Biochemist: The target is the FAD linked oxidase, C-terminal domain protein, from Helicobacter pylori.

Target sequence: MIASEGCLGVISEITLKLLAKPPLKQSAMGVFNRIEDAMNAVYKTMSSGVTPVAMEFLDNLSIKAVEERFSKGLPKDAGAILITQVDGVVKEQIAWQLNEIEKHFKANGCVGFKVAQNEQEEQDLWFSRRNASQSISVYGKKS

Starting nanobody, numbered sequentially: QVQLQESGGGLVQPGGSLRLSCAASGTDVSKNWMGWYRQAPGKERELVASIISKDTINYAESVEGRFTISRDNVKNTLYLQMNSLKPEDTAMYYCRDENRNSWGQGTQVTVSS

Predicted complex (target, then binder):
């Protein structure tokens, strides 16, 4: 009686965690000269069947504010930056999603696109968002 | 297999000039987001200049007007022309390919009076 109920609960919980949260994630940043282009890129990406787990927007004012305080290497003359994250079960799913995002960004005026290659770069990309008071979430949570 | 090799550093007097070179292989300097960074002793590494694949160029405020980033597509080489050098420009200078997250080993620039 007691043993069977404990075993069932553990199995159910483990299965749900594996299904609810893919183990891989990766982030990328796109640079745009015009805010309008960045917004069109968000729209086209979200309409395309790729479902990023995060898409964050920084305007030029936010970029300059972060760079003045922290010097993280953001392009100060950019009109906007998009920071996005995807998740997946295998690396090929991650790569496919990021490639599709890059295509949509580039078709909408993205002048530079880079993918974080390790945990430190992931942290560096999202540091700018966490420390920009004017960042706006265009997917998921709002600040 | 991206390899970046900086050269052209050295000792120079204030007001002098240097041109740094970054010879690249395994990447296309003319199409990639490229940058020069520097790190002074006891300080964090900072962006000096960047050039994005659509010729968008960005400079740190401290070097604007004095430094020029450029590239030679035939030689696959990134350059940093540094004029009117100041003691504050003393640092190890690094070339970076932002698309591949590849760094060179650095070249030392020392500006001393």

Structural biologist: All structures and binding effects here are computed estimates, with no experimental test behind them.

Biochemist: What does I52W+N101Y do to the nanobody?

Structural biologist: It is predicted to be damaging. The substitutions put aromatic rings in CDR2 and CDR3, but neither this variant nor the starting template has a reliable binding pose, so contacts cannot explain why.

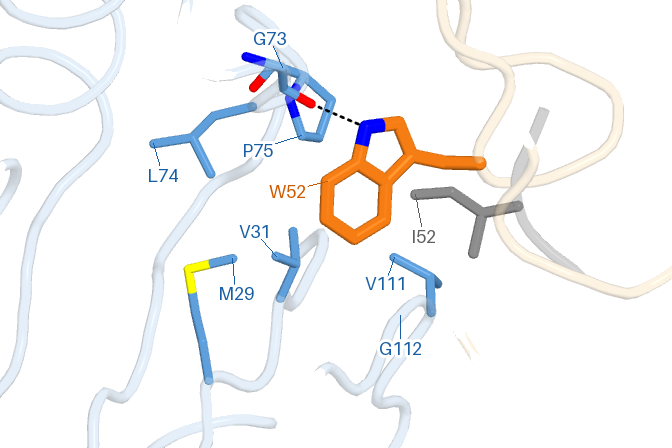
I52W near target V31, P75 and V111, with the old side chain gray, the new one orange and target residues blue. The close-ups each come from a single predicted structure, whose polar contacts are dashed; the text goes by what most predictions agree on, which may be fewer bonds.

Biochemist: What about N32S+S53T?

Structural biologist: The pair is predicted to be tolerated, without gain, so the template stays. In CDR1, S32 makes no consistent contact, while T53 in CDR2 only grazes target V111.

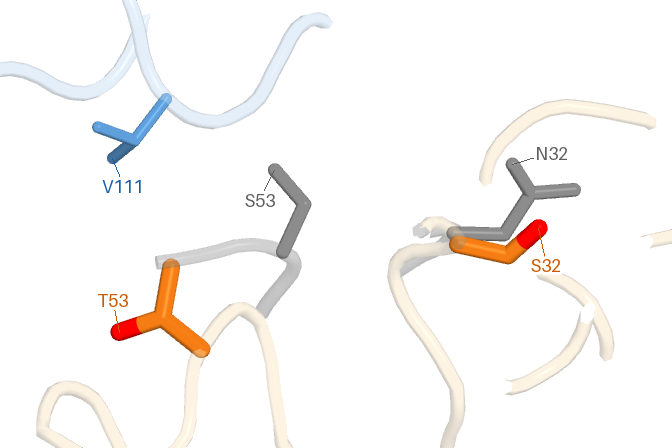
N32S+S53T with target V111, the old binder overlaid on the new pose.

Biochemist: And Y59H in CDR2?

Structural biologist: It is computed to be about neutral and isn't kept. The binder's placement is uncertain with either ring.

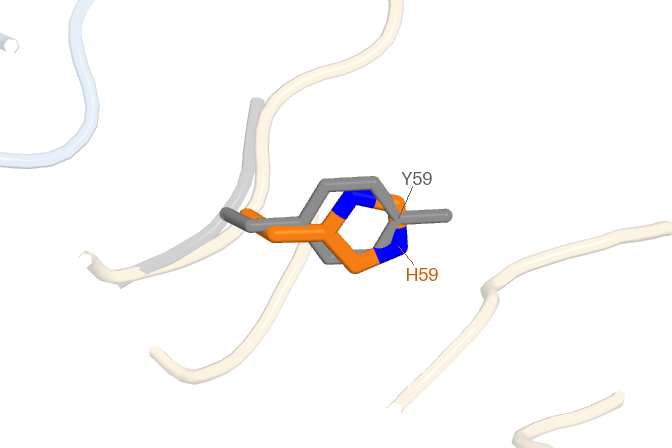
Y59H, the old binder overlaid on the new pose, with no target residue close enough to draw.

Biochemist: How does T56I+N58T fare?

Structural biologist: It is expected to be a much stronger binder and becomes the template. A defined pose emerges, with CDR2's I56 against target A78 and T58 skimming the target loop from G73 to K76. Isoleucine plausibly suits alanine's nonpolar methyl group, but either substitution could be responsible.

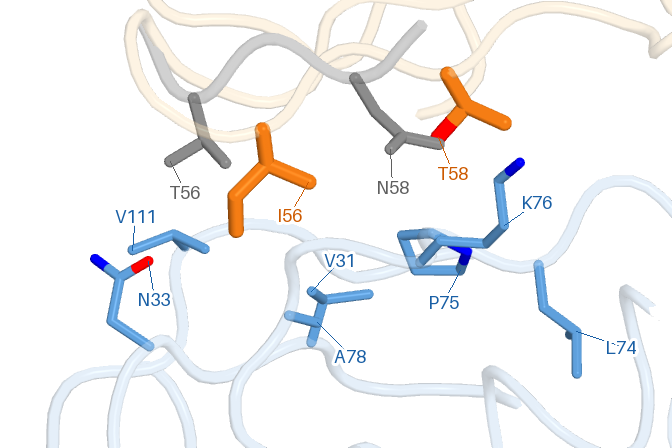
T56I+N58T beside target L74, P75, K76 and A78.

Biochemist: What happens with N99K in CDR3?

Structural biologist: It is predicted to be tolerated, leaving the template unchanged. A hydrogen bond to the backbone of target F113 gives way to a salt bridge with target E102, apparently an even trade.

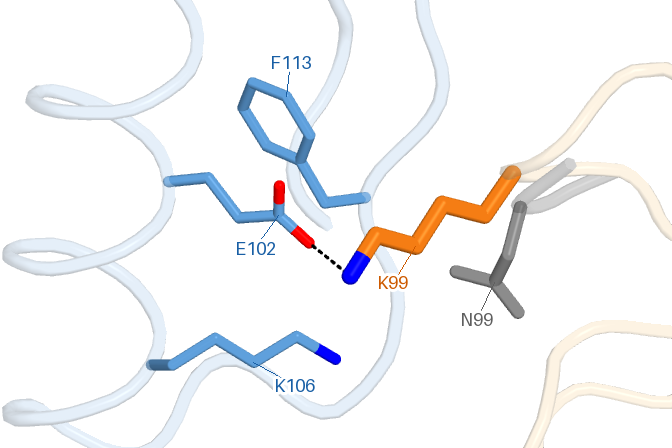
N99K among target E102, K106 and F113.

Biochemist: And R96G, in the same loop?

Structural biologist: That is disfavored by the calculation. Glycine cannot replace arginine's salt bridge to target E121, and framework L47 also loses its packing against target G73. The charge pair probably helps anchor the binder.

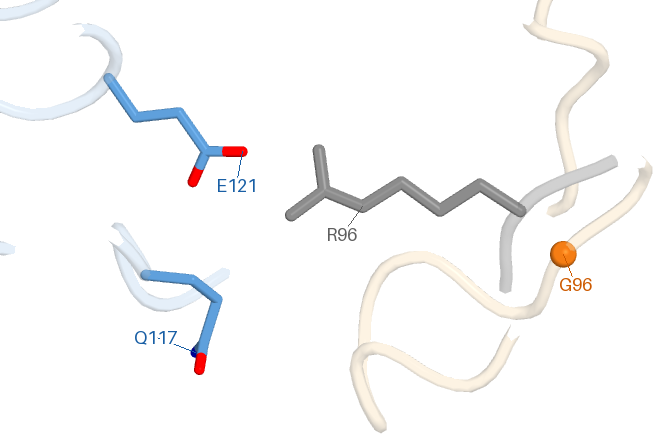
R96G with target Q117 and E121.

Biochemist: What comes of I52F+N99L?

Structural biologist: It is predicted to be severely damaging, and the pose becomes unreliable. The template's I52 nestles against target V31, P75 and V111, where phenylalanine may be too bulky. Leucine also cannot make N99's hydrogen bond, so this pair alone doesn't separate the causes.

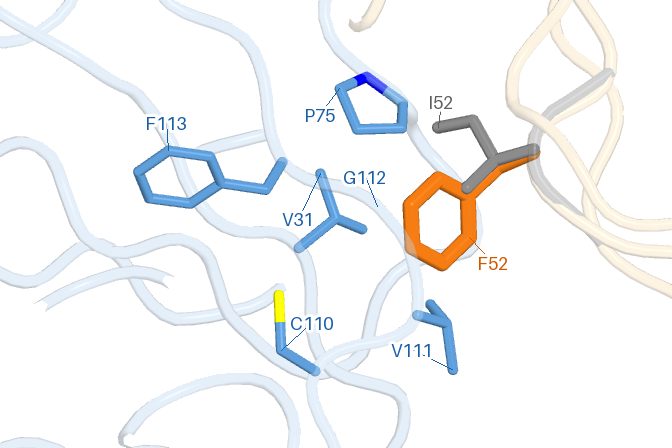
I52F overlaid on the earlier pose, near target V31, P75 and V111.

Biochemist: How about D55Y in CDR2?

Structural biologist: A much weaker binder is expected. Either side chain only brushes target D77, and binder I56 even gains packing against that residue, so the contacts don't explain the drop.

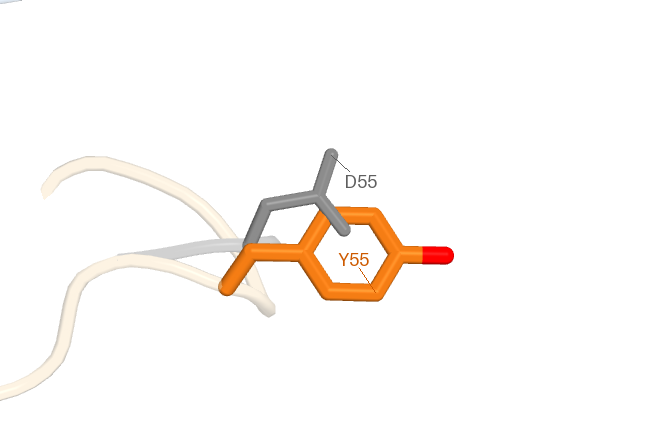
D55Y, with no target residue near enough to show.

Biochemist: What does N99L do alone?

Structural biologist: It is predicted to be tolerated, with no gain to carry forward. Packing against target F113 replaces the hydrogen bond to its backbone, while binder E98 loses its salt bridge to target K114. This points to I52F as the likely problem in the earlier pair.

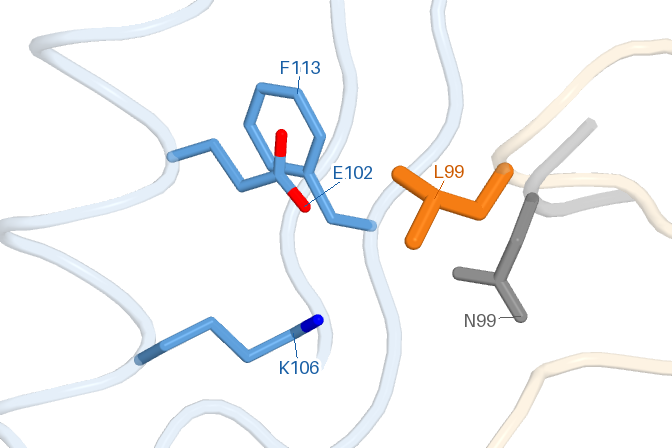
N99L beside target E102, K106 and F113.

Biochemist: And I57V+E98G?

Structural biologist: The pair is computed to be highly unfavorable, leaving no dependable pose. In the template, CDR2's I57 hardly reaches target D77, whereas CDR3's E98 lies against target K114 and pairs with its charge. Losing that side chain seems the likelier cause, though it isn't isolated here.

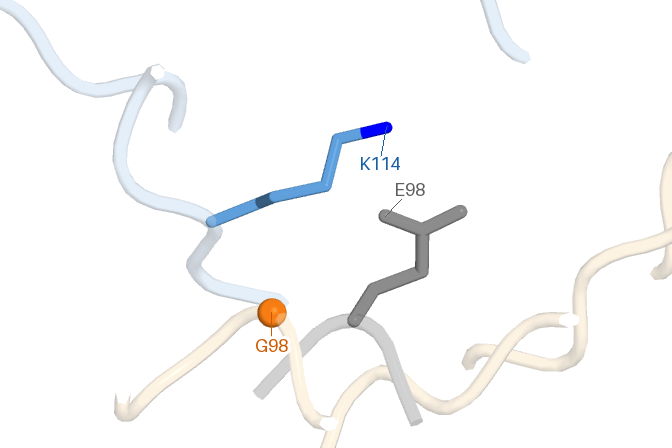
E98G opposite target K114.

Biochemist: What about E98D?

Structural biologist: It is expected to be a weaker binder. Aspartate keeps both the packing and the salt bridge with target K114, but binder L47 loses its packing against target G73. Perhaps the shorter side chain makes the binder shift to reach its partner.

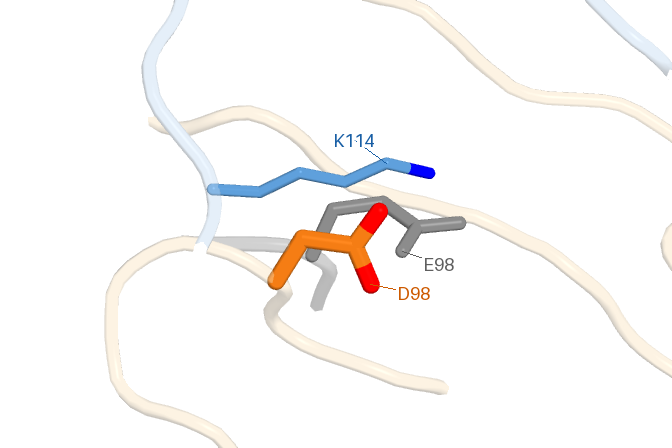
E98D with target K114.

Biochemist: How does I52V+N101A compare?

Structural biologist: It is predicted to be advantageous and becomes the template. V52 keeps target V31 and V111, while target P75 now meets binder I56 instead. A101 still rests against target Q117, without asparagine's hydrogen bond. The binder also loses E98's salt bridge and N99's bond to the target backbone. Smaller side chains may seat the binder well enough to compensate, but neither substitution can take sole credit.

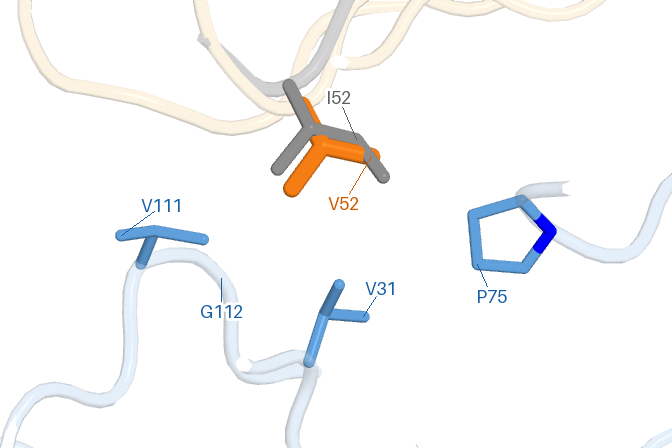
I52V among target V31, P75, V111 and G112.

Biochemist: And E98L+A101I?

Structural biologist: That variant is strongly disfavored by the calculation. L98 and I101 still meet target K114 and Q117, respectively. L98 adds a backbone hydrogen bond with target V115, and binder N99 gains contacts with target E102 and F113. Elsewhere, however, binder E61 loses a hydrogen bond to target S71, and binder E64 a salt bridge with target K76. The CDR3 gains may come at the expense of that other patch.

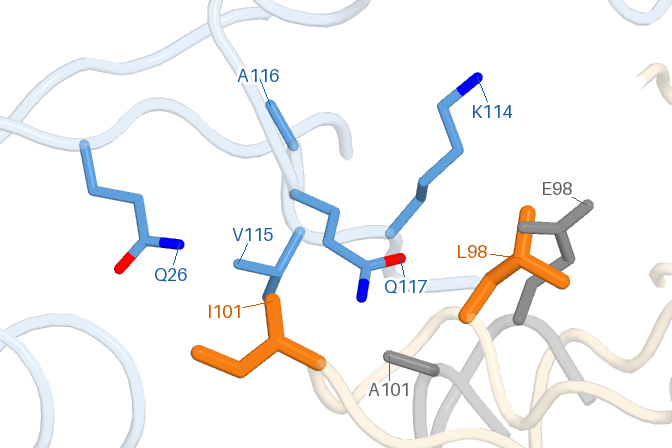
E98L+A101I near target K114, V115 and Q117.

Biochemist: What does N99Y do?

Structural biologist: It is computed to be favorable and joins the template. Asparagine only grazes target E102, K106 and F113, whereas tyrosine packs against E102 and F113 and hydrogen-bonds to E102. Its ring and hydroxyl probably suit this mix of nonpolar surface and charge.

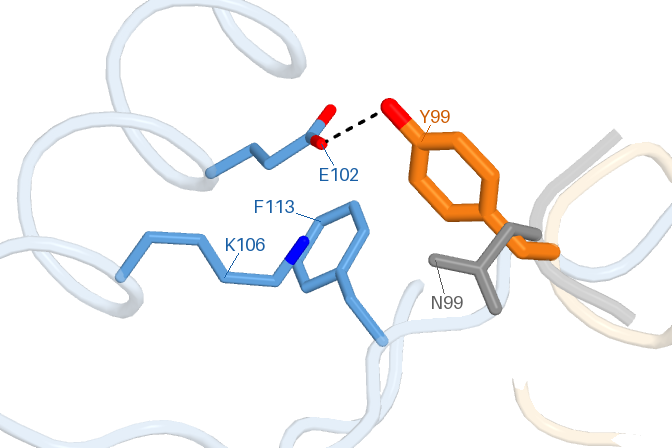
N99Y with target E102, K106 and F113.

Biochemist: How about I57L+Y99L?

Structural biologist: Weaker binding is expected. Binder position 57 remains marginal to target D77. L99 retains packing against target F113 but gives up both interactions with target E102, which probably explains the pair's cost.

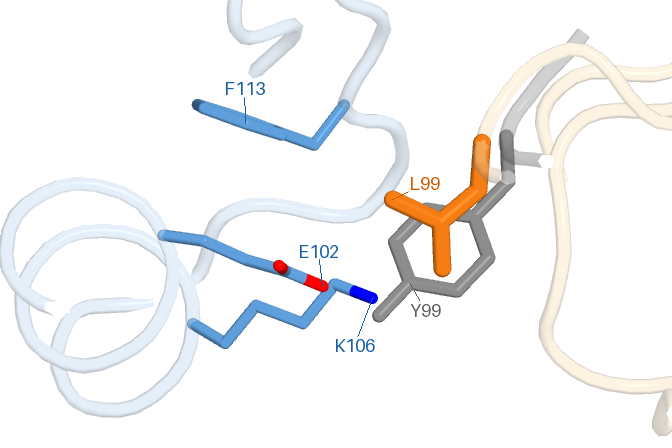
Y99L near target E102, K106 and F113.

Biochemist: What happens with V52F+I56Y?

Structural biologist: It is predicted to be very damaging, with no trustworthy pose. The template's V52 fits against target V31 and V111, and its I56 against target P75 and A78. Two aromatic rings may overcrowd this patch, consistent with the earlier phenylalanine at 52.

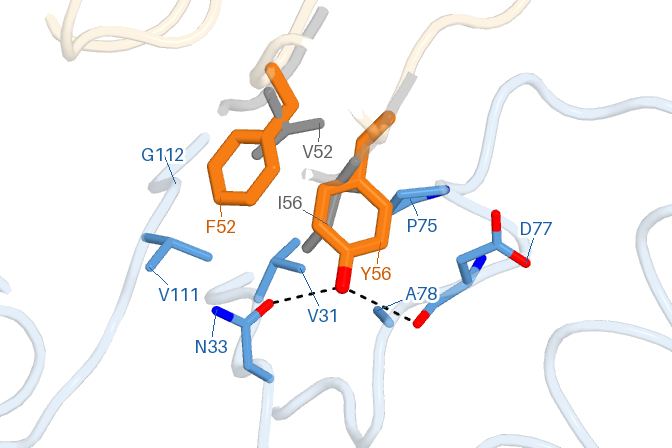
V52F+I56Y among target V31, P75, A78 and V111.

Biochemist: And D55T+Y99R?

Structural biologist: The pair is computed to be unfavorable. T55 trades a glancing contact with target D77 for a hydrogen bond to target N33. R99 packs against target E102, F113 and V115, forms a salt bridge with E102 and hydrogen-bonds to the target's own N99. These added contacts don't explain the decline.

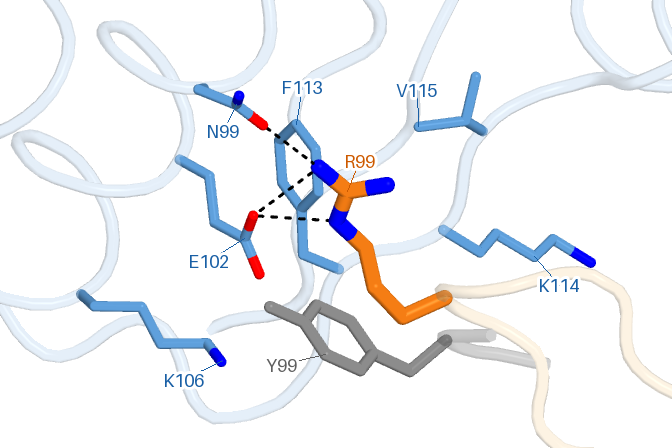
Y99R with target N99, E102, F113 and V115.

Biochemist: Which design comes out best overall?

Structural biologist: The one carrying I52V+T56I+N58T+N99Y+N101A. It is expected to be a much stronger binder than the start, and its interface is modeled with confidence.

Its sequence: QVQLQESGGGLVQPGGSLRLSCAASGTDVSKNWMGWYRQAPGKERELVASIVSKDIITYAESVEGRFTISRDNVKNTLYLQMNSLKPEDTAMYYCRDEYRASWGQGTQVTVSS

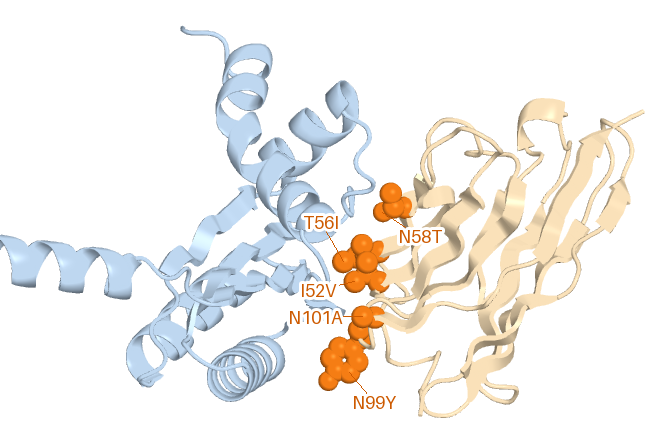
The final complex, with the target pale blue, the binder pale orange and side chains that differ from the start as orange spheres.

Biochemist: So what does this target want from a binder?

Structural biologist: The predictions favor nonpolar packing supported by polar contacts. Binder W33, never varied, covers target strand residues M29, V31 and G112 through K114, while binder L47 meets target G73. In CDR2, they favor aliphatic side chains: valine at 52 against target V31 and V111, and isoleucine at 56 against target P75 and A78, accompanied by threonine at 58.

In CDR3, they favor arginine at 96 for target E121, glutamate at 98 along target K114, and tyrosine at 99 for target E102 and F113. A small alanine at 101 suffices against target Q117.

They argue against tyrosine at 55, removing R96's side chain or shortening E98. Aromatic rings at 52 and uncharged residues at 98 also look risky, though that evidence comes from paired substitutions. Extra contacts alone don't ensure better predicted binding, so each substitution needs judging across the whole interface.